# Side-chain swaps in a minibinder against a DUF2591 protein

The surface this binder covers belongs to a DUF2591 domain-containing protein from Burkholderiales. It consists mostly of strands and neighbouring loops, with aromatic and small nonpolar side chains lying among acidic ones. All structures and binding effects described here come from computation, and none has been measured.

Target sequence: MNVADLEGPLLDYWVARAAQLPKPRVDDGFCWIEEPACDGDPAGALEAAFAPSTDWTHGGPFIERALICIGYSDAHAWGAGPTGEAPQFRAYGATPLVAAMRFYVANRFGSEVPDEDQPAAD

Starting binder, 87 residues: SEEEEKERLRKEIDAAFDKVEEDYDILEEFNPLDPNYEENAAYREEFFALADRFFEMYENVYNLSVEELEEMLRIFKRLQQLGLMMR

A model of the two together, with the target as the first chain:
Amino acid sequence: MNVADLEGPLLDYWVARAAQLPKPRVDDGFCWIEEPACDGDPAGALEAAFAPSTDWTHGGPFIERALICIGYSDAHAWGAGPTGEAPQFRAYGATPLVAAMRFYVANRFGSEVPDEDQPAAD
Amino acid sequence: SEEEEKERLRKEIDAAFDKVEEDYDILEEFNPLDPNYEENAAYREEFFALADRFFEMYENVYNLSVEELEEMLRIFKRLQQLGLMMR
């Protein structure tokens, strides 16, 4: 599957894979990850909804930490790419978060990811 | 054992409780700059009803069956979904 075609929970899933977050899976129209307990006890770990492509609270930290450049293109789409003296957009989307998360995934895995919808959680 | 299963579920529920309280406080405040506030009224109503149910069950958490503890976690999952639908 082309990274340029990823959207919604599947895009969020591949962001979780790119960030090496614990046990990502898609279920019931949402991406879920395992949030570790504060004390490190596996019994207190919690399954949390993860939506970096639609929720700024989830997606913003990825943009900041990965230094993703974002801008609006002449093609009426948001572009995202690496930082530099002149930004070069390498991913696009209808929103800044979608563009940025597609770039985040492509930066890790390249332009294509496996077509499997549900890789094993471990 | 059943007692070990309940203990495991209660640990998850304790972590869930903190998140439900946090989300409840955020959604309880009226935000006049939210362009979707009126459109989200039905989702918000469902969220508060389920959250109130979750809090009520939590007050009695040590007396709940495994089945009731699992229901609390299903409520928590739905609360997370509702929160995302309103964003």
């Amino acid at each position: 599957m082309n990274v340029a075609d990823l959207e919604g929970p599947l895009l969020d899933y591949w962001v979780a894979r790119a960030a090496q977050l614990p046990k990502p899976r898609v279920d019931d129209g949402f991406c879920w990850i395992e949030e570790p307990a504060c004390d490190g006890d596996p019994a207190g770990a919690l399954e949390a909804a993860f939506a970096p492509s639609t929720d700024w609270t989830h997606g913003g930290p990825f943009i900041e930490r990965a230094l993703i450049c974002i801008g609006y293109s002449d093609a009426h789409a948001w572009g995202a790419g690496p930082t530099g003296e002149a930004p070069q957009f390498r991913a696009y989307g209808a929103t800044p978060l979608v563009a940025a998360m597609r770039f985040y995934v492509a930066n890790r895995f390249g332009s294509e990811v496996p077509d499997e919808d549900q890789p094993a959680a471990d | 054992s059943e007692e070990e299963e309940k203990e495991r579920l209660r640990k998850e529920i304790d972590a869930a409780f903190d998140k439900v309280e946090e989300d409840y406080d955020i959604l309880e405040e009226f935000n006049p700059l939210d362009p979707n506030y009126e459109e989200n009224a039905a989702y918000r109503e469902e969220f508060f009803a389920l959250a109130d149910r979750f809090f009520e069950m939590y007050e009695n958490v040590y007396n709940l069956s495994v089945e009731e503890l699992e229901e609390m976690l299903r409520i928590f999952k739905r609360l997370q979904q509702l929160g995302l639908m309103m964003r």

The binder starts with K11 and K19 of helix 1 facing the target, along with F76, K77, Q80, Q81 and L84 of helix 3 and the terminal R87. Each step makes one or more swaps in the incumbent, the best binder so far, and is judged against it.

## Step 1: K11H/Q81I/R87H

With K11H/Q81I/R87H, predicted affinity for the target decreases. In the incumbent, K11 and R87 form salt bridges with target D41 and D55, while Q81 hydrogen-bonds to target D28 and rests on target F30 and W32. Histidine is mostly uncharged and isoleucine's side chain cannot hydrogen-bond, so all three polar links may suffer. The variant cannot be placed reliably, however, and the starting design stays.

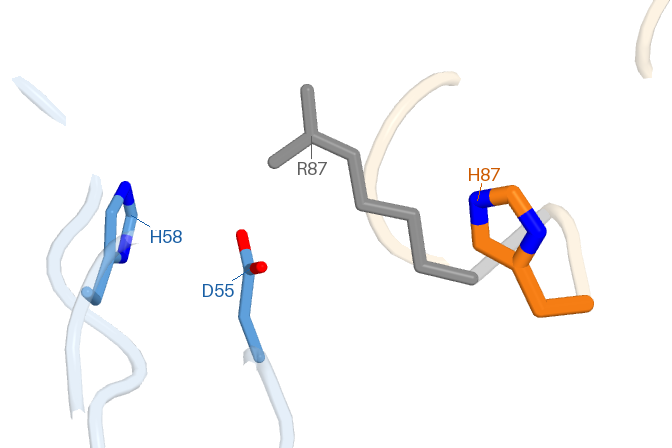
R87H laid onto the earlier pose near target D55 and H58, with the old side chain gray, the new one orange and target residues blue. Throughout, dashed lines are the polar contacts of just the one model drawn; the description keeps to bonds found in a majority of the models.

## Step 2: E12L

Under the E12L variant, interaction with the target is predicted to be strongly favoured. The helix 1 glutamate only grazes target A43, A45 and L46, whereas leucine settles against A45 and L46. Burying a charge beside these nonpolar residues is costly, so a hydrocarbon side chain that can cover them probably suits the patch much better. E12L is carried forward.

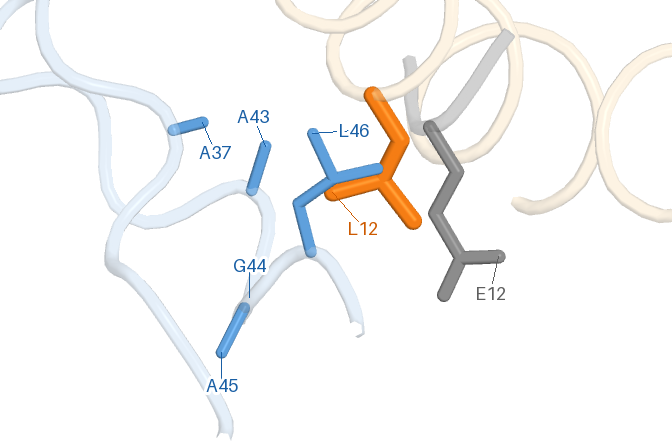
E12L beside target A37, A43, G44, A45 and L46.

## Step 3: K11M

Introduce K11M and modelled binding hardly shifts. The lysine's salt bridge with target D41 gives way to methionine contact with target A43. Exposed salt bridges often contribute little because water competes for both charges, which could make this an even trade. The incumbent keeps K11.

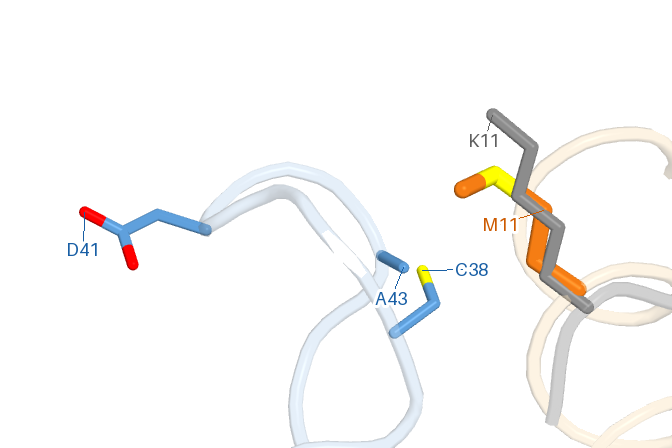
K11M with target C38, D41 and A43.

## Step 4: R8K/K11R/Q81M

With R8K/K11R/Q81M, affinity is expected to fall sharply. Beforehand, R8 lies against target A43, K11 pairs with target D41, and Q81 bonds to target D28. The helix 1 swaps both preserve charge, so suspicion falls on the loss of the Q81 amide, though no dependable model of the complex is available to check this. The swaps are dropped.

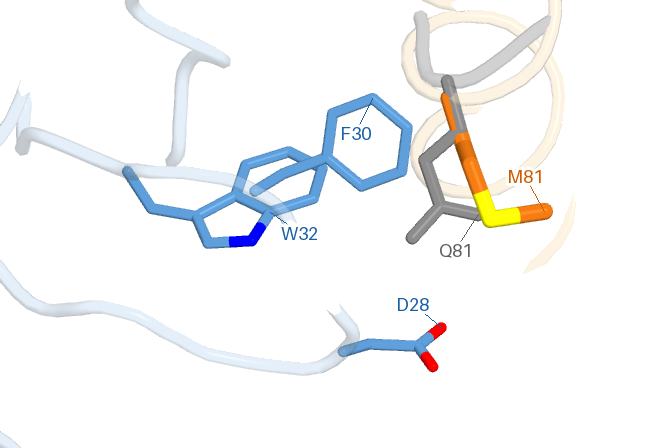
Q81M laid onto the earlier pose, with target D28, F30 and W32.

## Step 5: F76H/R87N

Under F76H/R87N, the computed interaction is favoured. H76 lies against target L46 just as phenylalanine does. At the chain end, R87 touches target D55 without a salt bridge in this incumbent, and asparagine keeps that contact while adding a hydrogen bond. The bond is a plausible source of the gain, but the two swaps are not separated. Both join the incumbent.

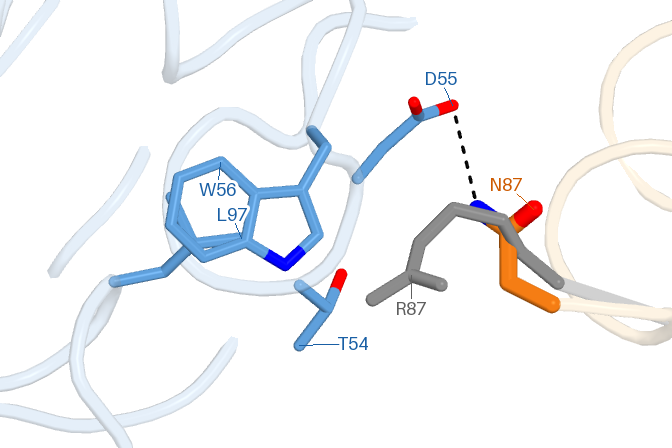
R87N with target T54, D55, W56 and L97.

## Step 6: K11R

Introduce K11R and the result is essentially no change in predicted binding. K11 now rests on target A43, and arginine merely brushes target D39 and A43. Together with the methionine result, this suggests that little depends on position 11. The swap is not kept.

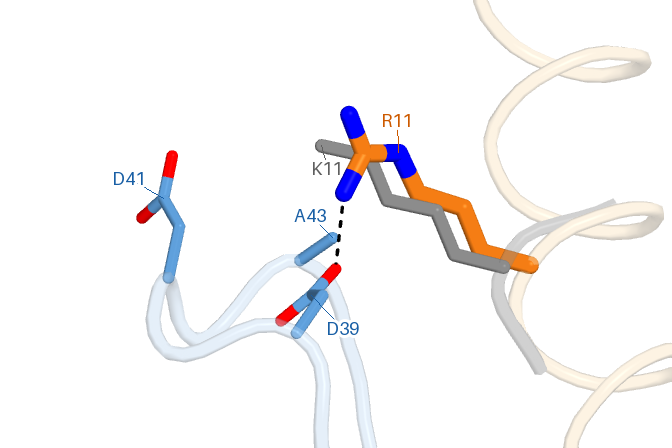
K11R near target D39, D41 and A43.

## Step 7: F30G

With F30G, predicted affinity stays about where it is. This is the binder's own F30, in helix 1, and neither it nor the glycine makes lasting contact with the target. Glycine can destabilise a helix, but no such cost is apparent in this outcome. The incumbent is unchanged.

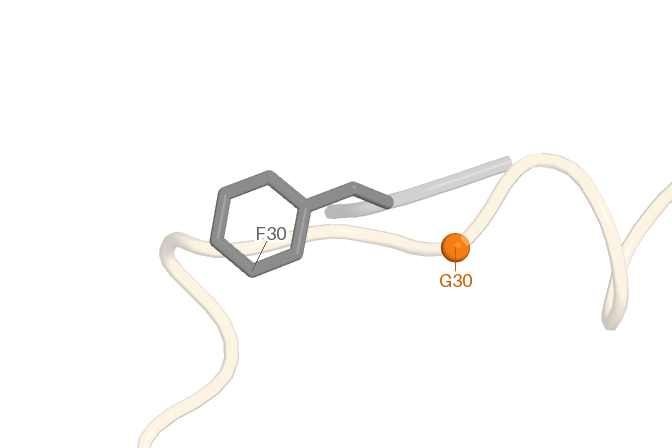
The binder's F30G swap, with no target residue near enough to draw.

## Step 8: Q81Y/L84V

Under Q81Y/L84V, the modelled interaction is strongly disfavoured. Tyrosine still meets target F30 but loses glutamine's hydrogen bond to target D28 and its contact with W32. The shorter valine retains target F30 and A51 but no longer reaches D55.

Helix 1 changes too: binder R8, L12 and K19 lose contact with target A43, A45 and L46 respectively, while binder A15 picks up target L46. Reshaping helix 3 may therefore shift how the whole binder sits. Neither swap is kept.

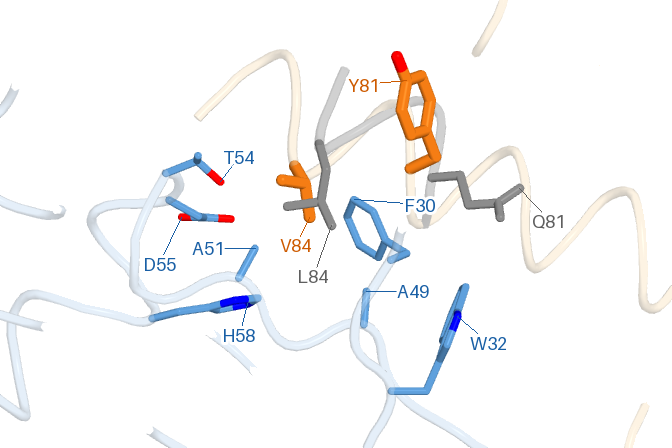
Q81Y/L84V among target F30, W32, A51 and D55.

## Step 9: K11M/N31A/K77R

Introduce K11M/N31A/K77R and predicted binding improves. Like lysine, R77 lies against target W32 and E47 and forms a salt bridge with E47, close to the positive target R25. It also bridges to target D27, probably because its broad guanidinium group can engage both acids. Elsewhere, binder Q80 gains contact with target W32, and binder R8 leaves target A43.

M11 also loses the lysine's contact with target A43, and position 31 has no steady partner before or after. K77R is thus the likeliest contributor, although it is not tested alone. All three swaps are carried forward.

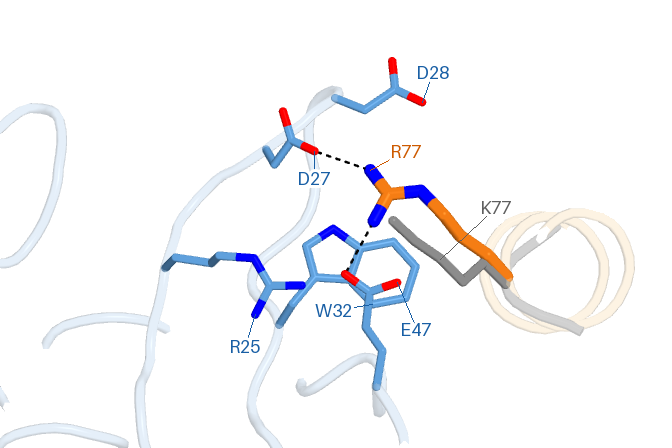
K77R with target R25, D27, D28, W32 and E47.

## Step 10: K19I/R77N/Q81F

With K19I/R77N/Q81F, computed affinity drops steeply. The swaps remove the charges that pair K19 with target E35 and R77 with target D27 and E47, along with the amide that bonds to target D28. Depriving so many acids of partners is a reasonable explanation, but the variant's position on the target is too uncertain to read new contacts. The incumbent stands.

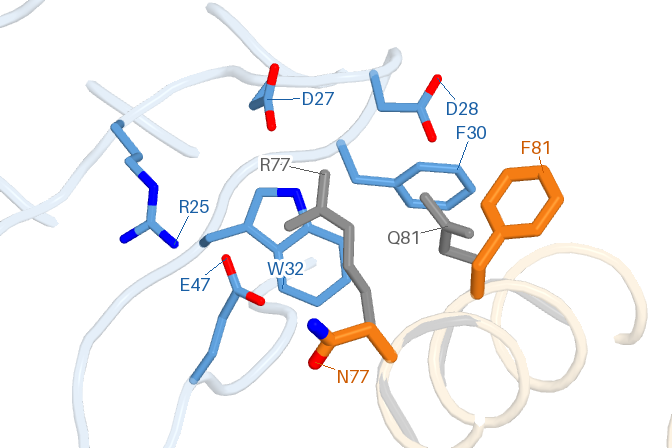
R77N and Q81F laid onto the earlier pose, near target D27, D28, F30, W32 and E47.

## Step 11: H76Y/R77K

Under H76Y/R77K, interaction is predicted to be disfavoured. Tyrosine keeps the contact with target L46, while lysine holds target E47 but loses D27. Binder Q80 also leaves target W32, and binder M11 gains target A43. The losses mirror the gains of step 9, supporting a preference for arginine, though tyrosine may share the blame. H76 and R77 stay.

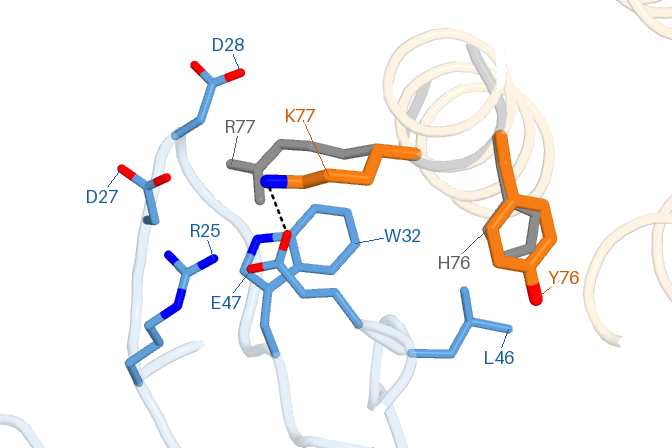
H76Y/R77K with target R25, D27, W32, L46 and E47.

## Step 12: L84A/N87H

Introduce L84A/N87H and what follows is a large decline in modelled binding. Leucine spans target F30, A51 and D55, whereas alanine reaches only F30. Histidine loses asparagine's hydrogen bond to target D55 and finds no stable replacement. Binder Q81 gains a bond to the backbone of target D28, but binder Q80 stops packing against target A49. Together the swaps seem to loosen this end of the interface, and both are discarded.

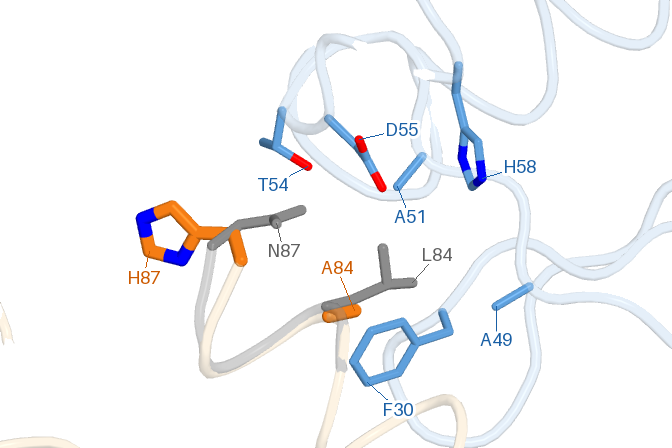
L84A/N87H with target F30, A49, A51 and D55.

## Step 13: R77M/Q80F/Q81F

With R77M/Q80F/Q81F, affinity is predicted to decrease greatly. Nonpolar side chains might seem suited to target F30 and W32, but they cannot reproduce R77's salt bridges, Q81's bond to target D28, or Q80's bonds to the backbone of target E47 and A49. No trustworthy bound arrangement emerges, so lost bonds cannot be distinguished from crowding. The incumbent remains.

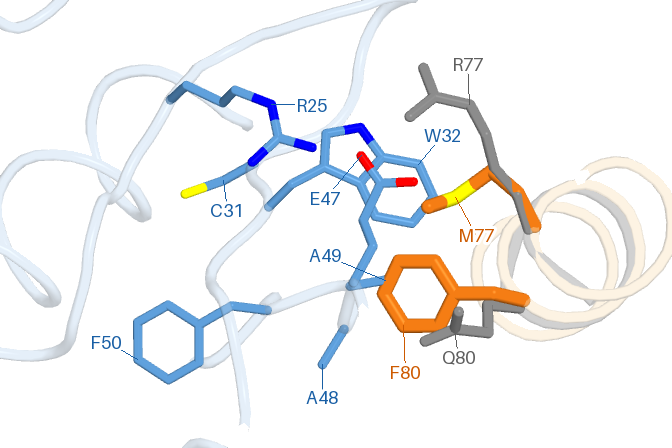
R77M and Q80F laid onto the earlier pose, near target R25, W32, E47 and A49.

## Step 14: Q80L

Under Q80L, the computed interaction is heavily disfavoured. Leucine is close to glutamine in size and still touches target W32, but it loses the packing against target A49 and the hydrogen bonds to the backbone of target E47 and A49. This lone swap ties the effect to position 80. The amide probably holds helix 3 in register while satisfying backbone groups that leucine would leave unpaired. Q80 is retained.

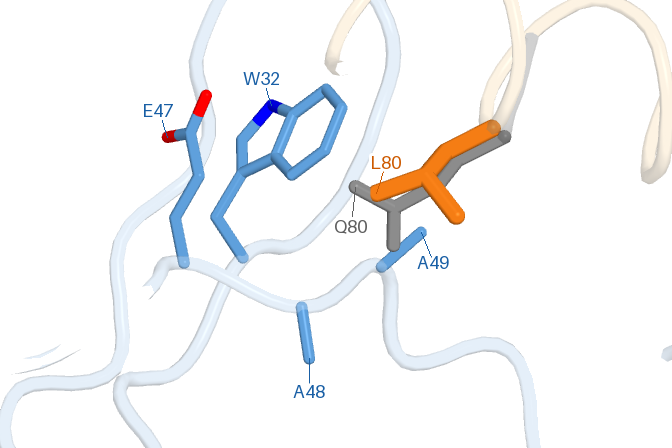
Q80L beside target W32, E47, A48 and A49.

## Step 15: L12H

Introduce L12H and predicted binding declines. Leucine covers target G44, A45 and L46. Histidine packs only against G44, though it adds hydrogen bonds to the backbone of target A43 and A45. Those bonds apparently do not repay the lost nonpolar contact, which fits leucine's advantage over glutamate as well. L12 stays.

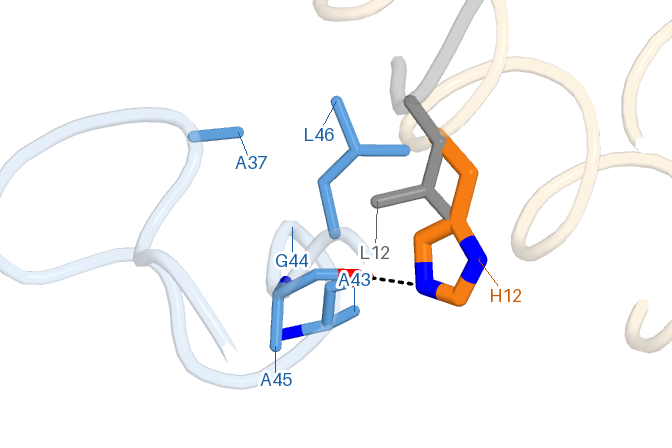
L12H with target A37, A43, G44, A45 and L46.

## Step 16: L12F/R77Q/L84Y

With L12F/R77Q/L84Y, expected affinity falls a long way. Larger rings replace the leucines that lie on target G44, A45 and L46 and on target F30, A51 and D55, while neutral glutamine cannot form salt bridges with target D27 and E47. Poor fit and lost charge are both plausible causes, but the model gives no reliable placement to decide between them. None of the swaps is adopted.

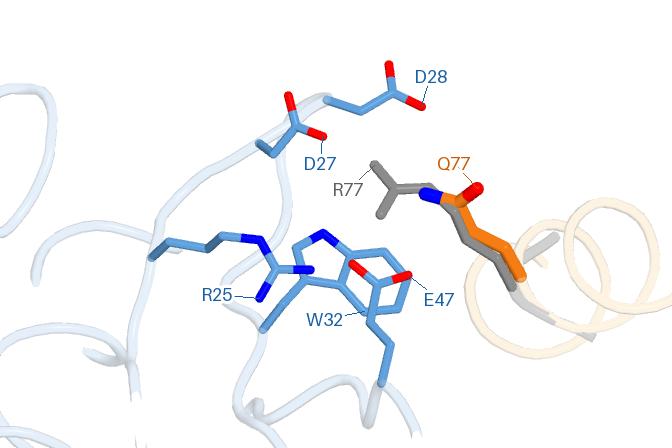
R77Q laid onto the earlier pose, with target R25, D27, W32 and E47.

## Step 17: A15Y/Q80F

Under A15Y/Q80F, interaction is predicted to be strongly disfavoured. The small A15 sits against target A37, where tyrosine may lack room, and phenylalanine cannot supply Q80's hydrogen bonds to the target backbone. The new contacts are unresolved. Step 14 suggests that losing Q80 could suffice, so this says little about position 15. The incumbent holds.

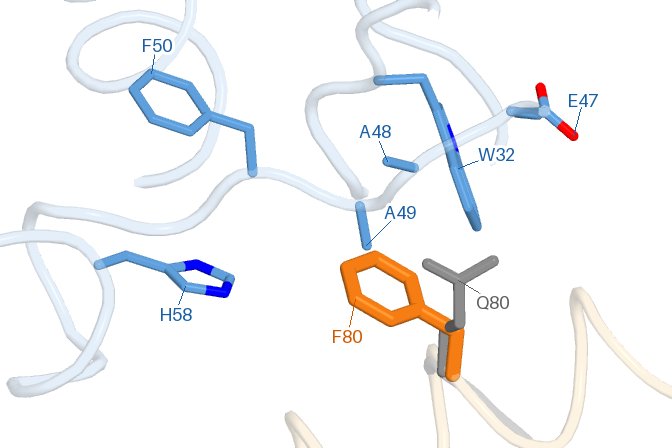
Q80F laid onto the earlier pose, near target W32, E47, A49 and H58.

## Step 18: R8F/R77L/M85A

Introduce R8F/R77L/M85A and computed binding weakens severely. R8 only skims target A43, but R77 pairs with target D27 and E47, and M85 lies on target F30. Removing that charge and shortening the methionine look like the costlier changes, although this is conjecture without a credible bound structure. The swaps are set aside.

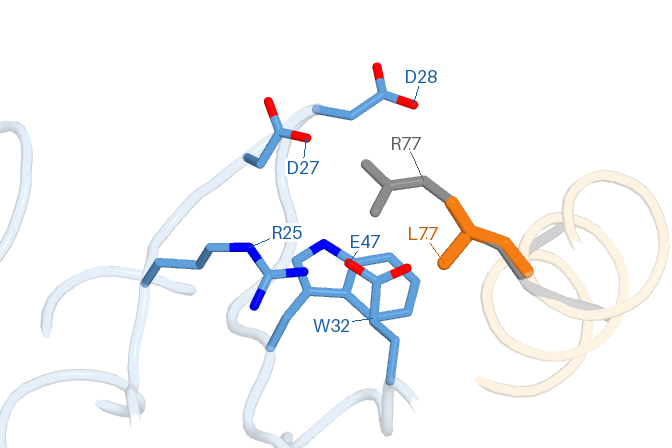
R77L laid onto the earlier pose, with target R25, D27, W32 and E47.

## The resulting design: K11M/E12L/N31A/F76H/K77R/R87N

The incumbent from step 9 is the best design overall. Its interface is modelled with confidence, and it is predicted to bind far better than the start.

Final sequence: SEEEEKERLRMLIDAAFDKVEEDYDILEEFAPLDPNYEENAAYREEFFALADRFFEMYENVYNLSVEELEEMLRIHRRLQQLGLMMN

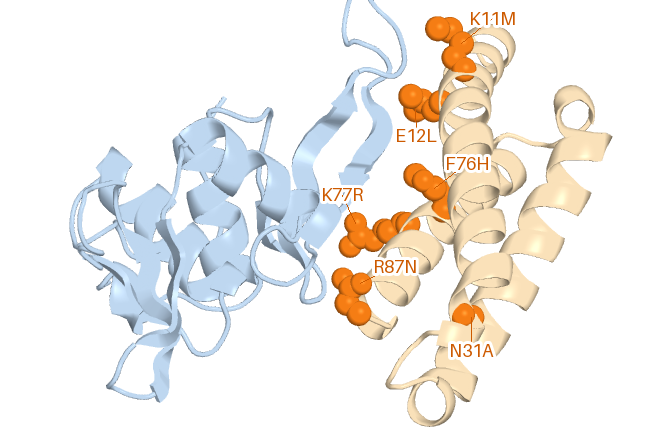
The final complex, with the target pale blue, the binder pale orange and side chains that differ from the start as orange spheres.

## What this target wants from a binder

The clearest predicted preferences come from single swaps: leucine at binder position 12 to cover target A45 and L46, and glutamine at 80 to hydrogen-bond with the backbone of target E47 and A49.

Combined swaps give less direct support for the rest. The predictions favour R77 for reaching both target D27 and E47, Q81 for bonding to target D28 beside the aromatic residues, L84 for spanning target F30, A51 and D55, and N87 for bonding to target D55. Binder K19 pairs with target E35, H76 lies on target L46 and M85 on target F30, though their separate contributions are untested. Binder position 11 accepts lysine, arginine or methionine, and position 30 tolerates glycine.

The predictions argue against polar side chains at 12, against nonpolar or aromatic replacements for R77, Q80 and Q81, and, more tentatively, against shrinking or enlarging L84. They favour well-fitted nonpolar contact, with polar partners kept in place for the target's acids and backbone along helix 3.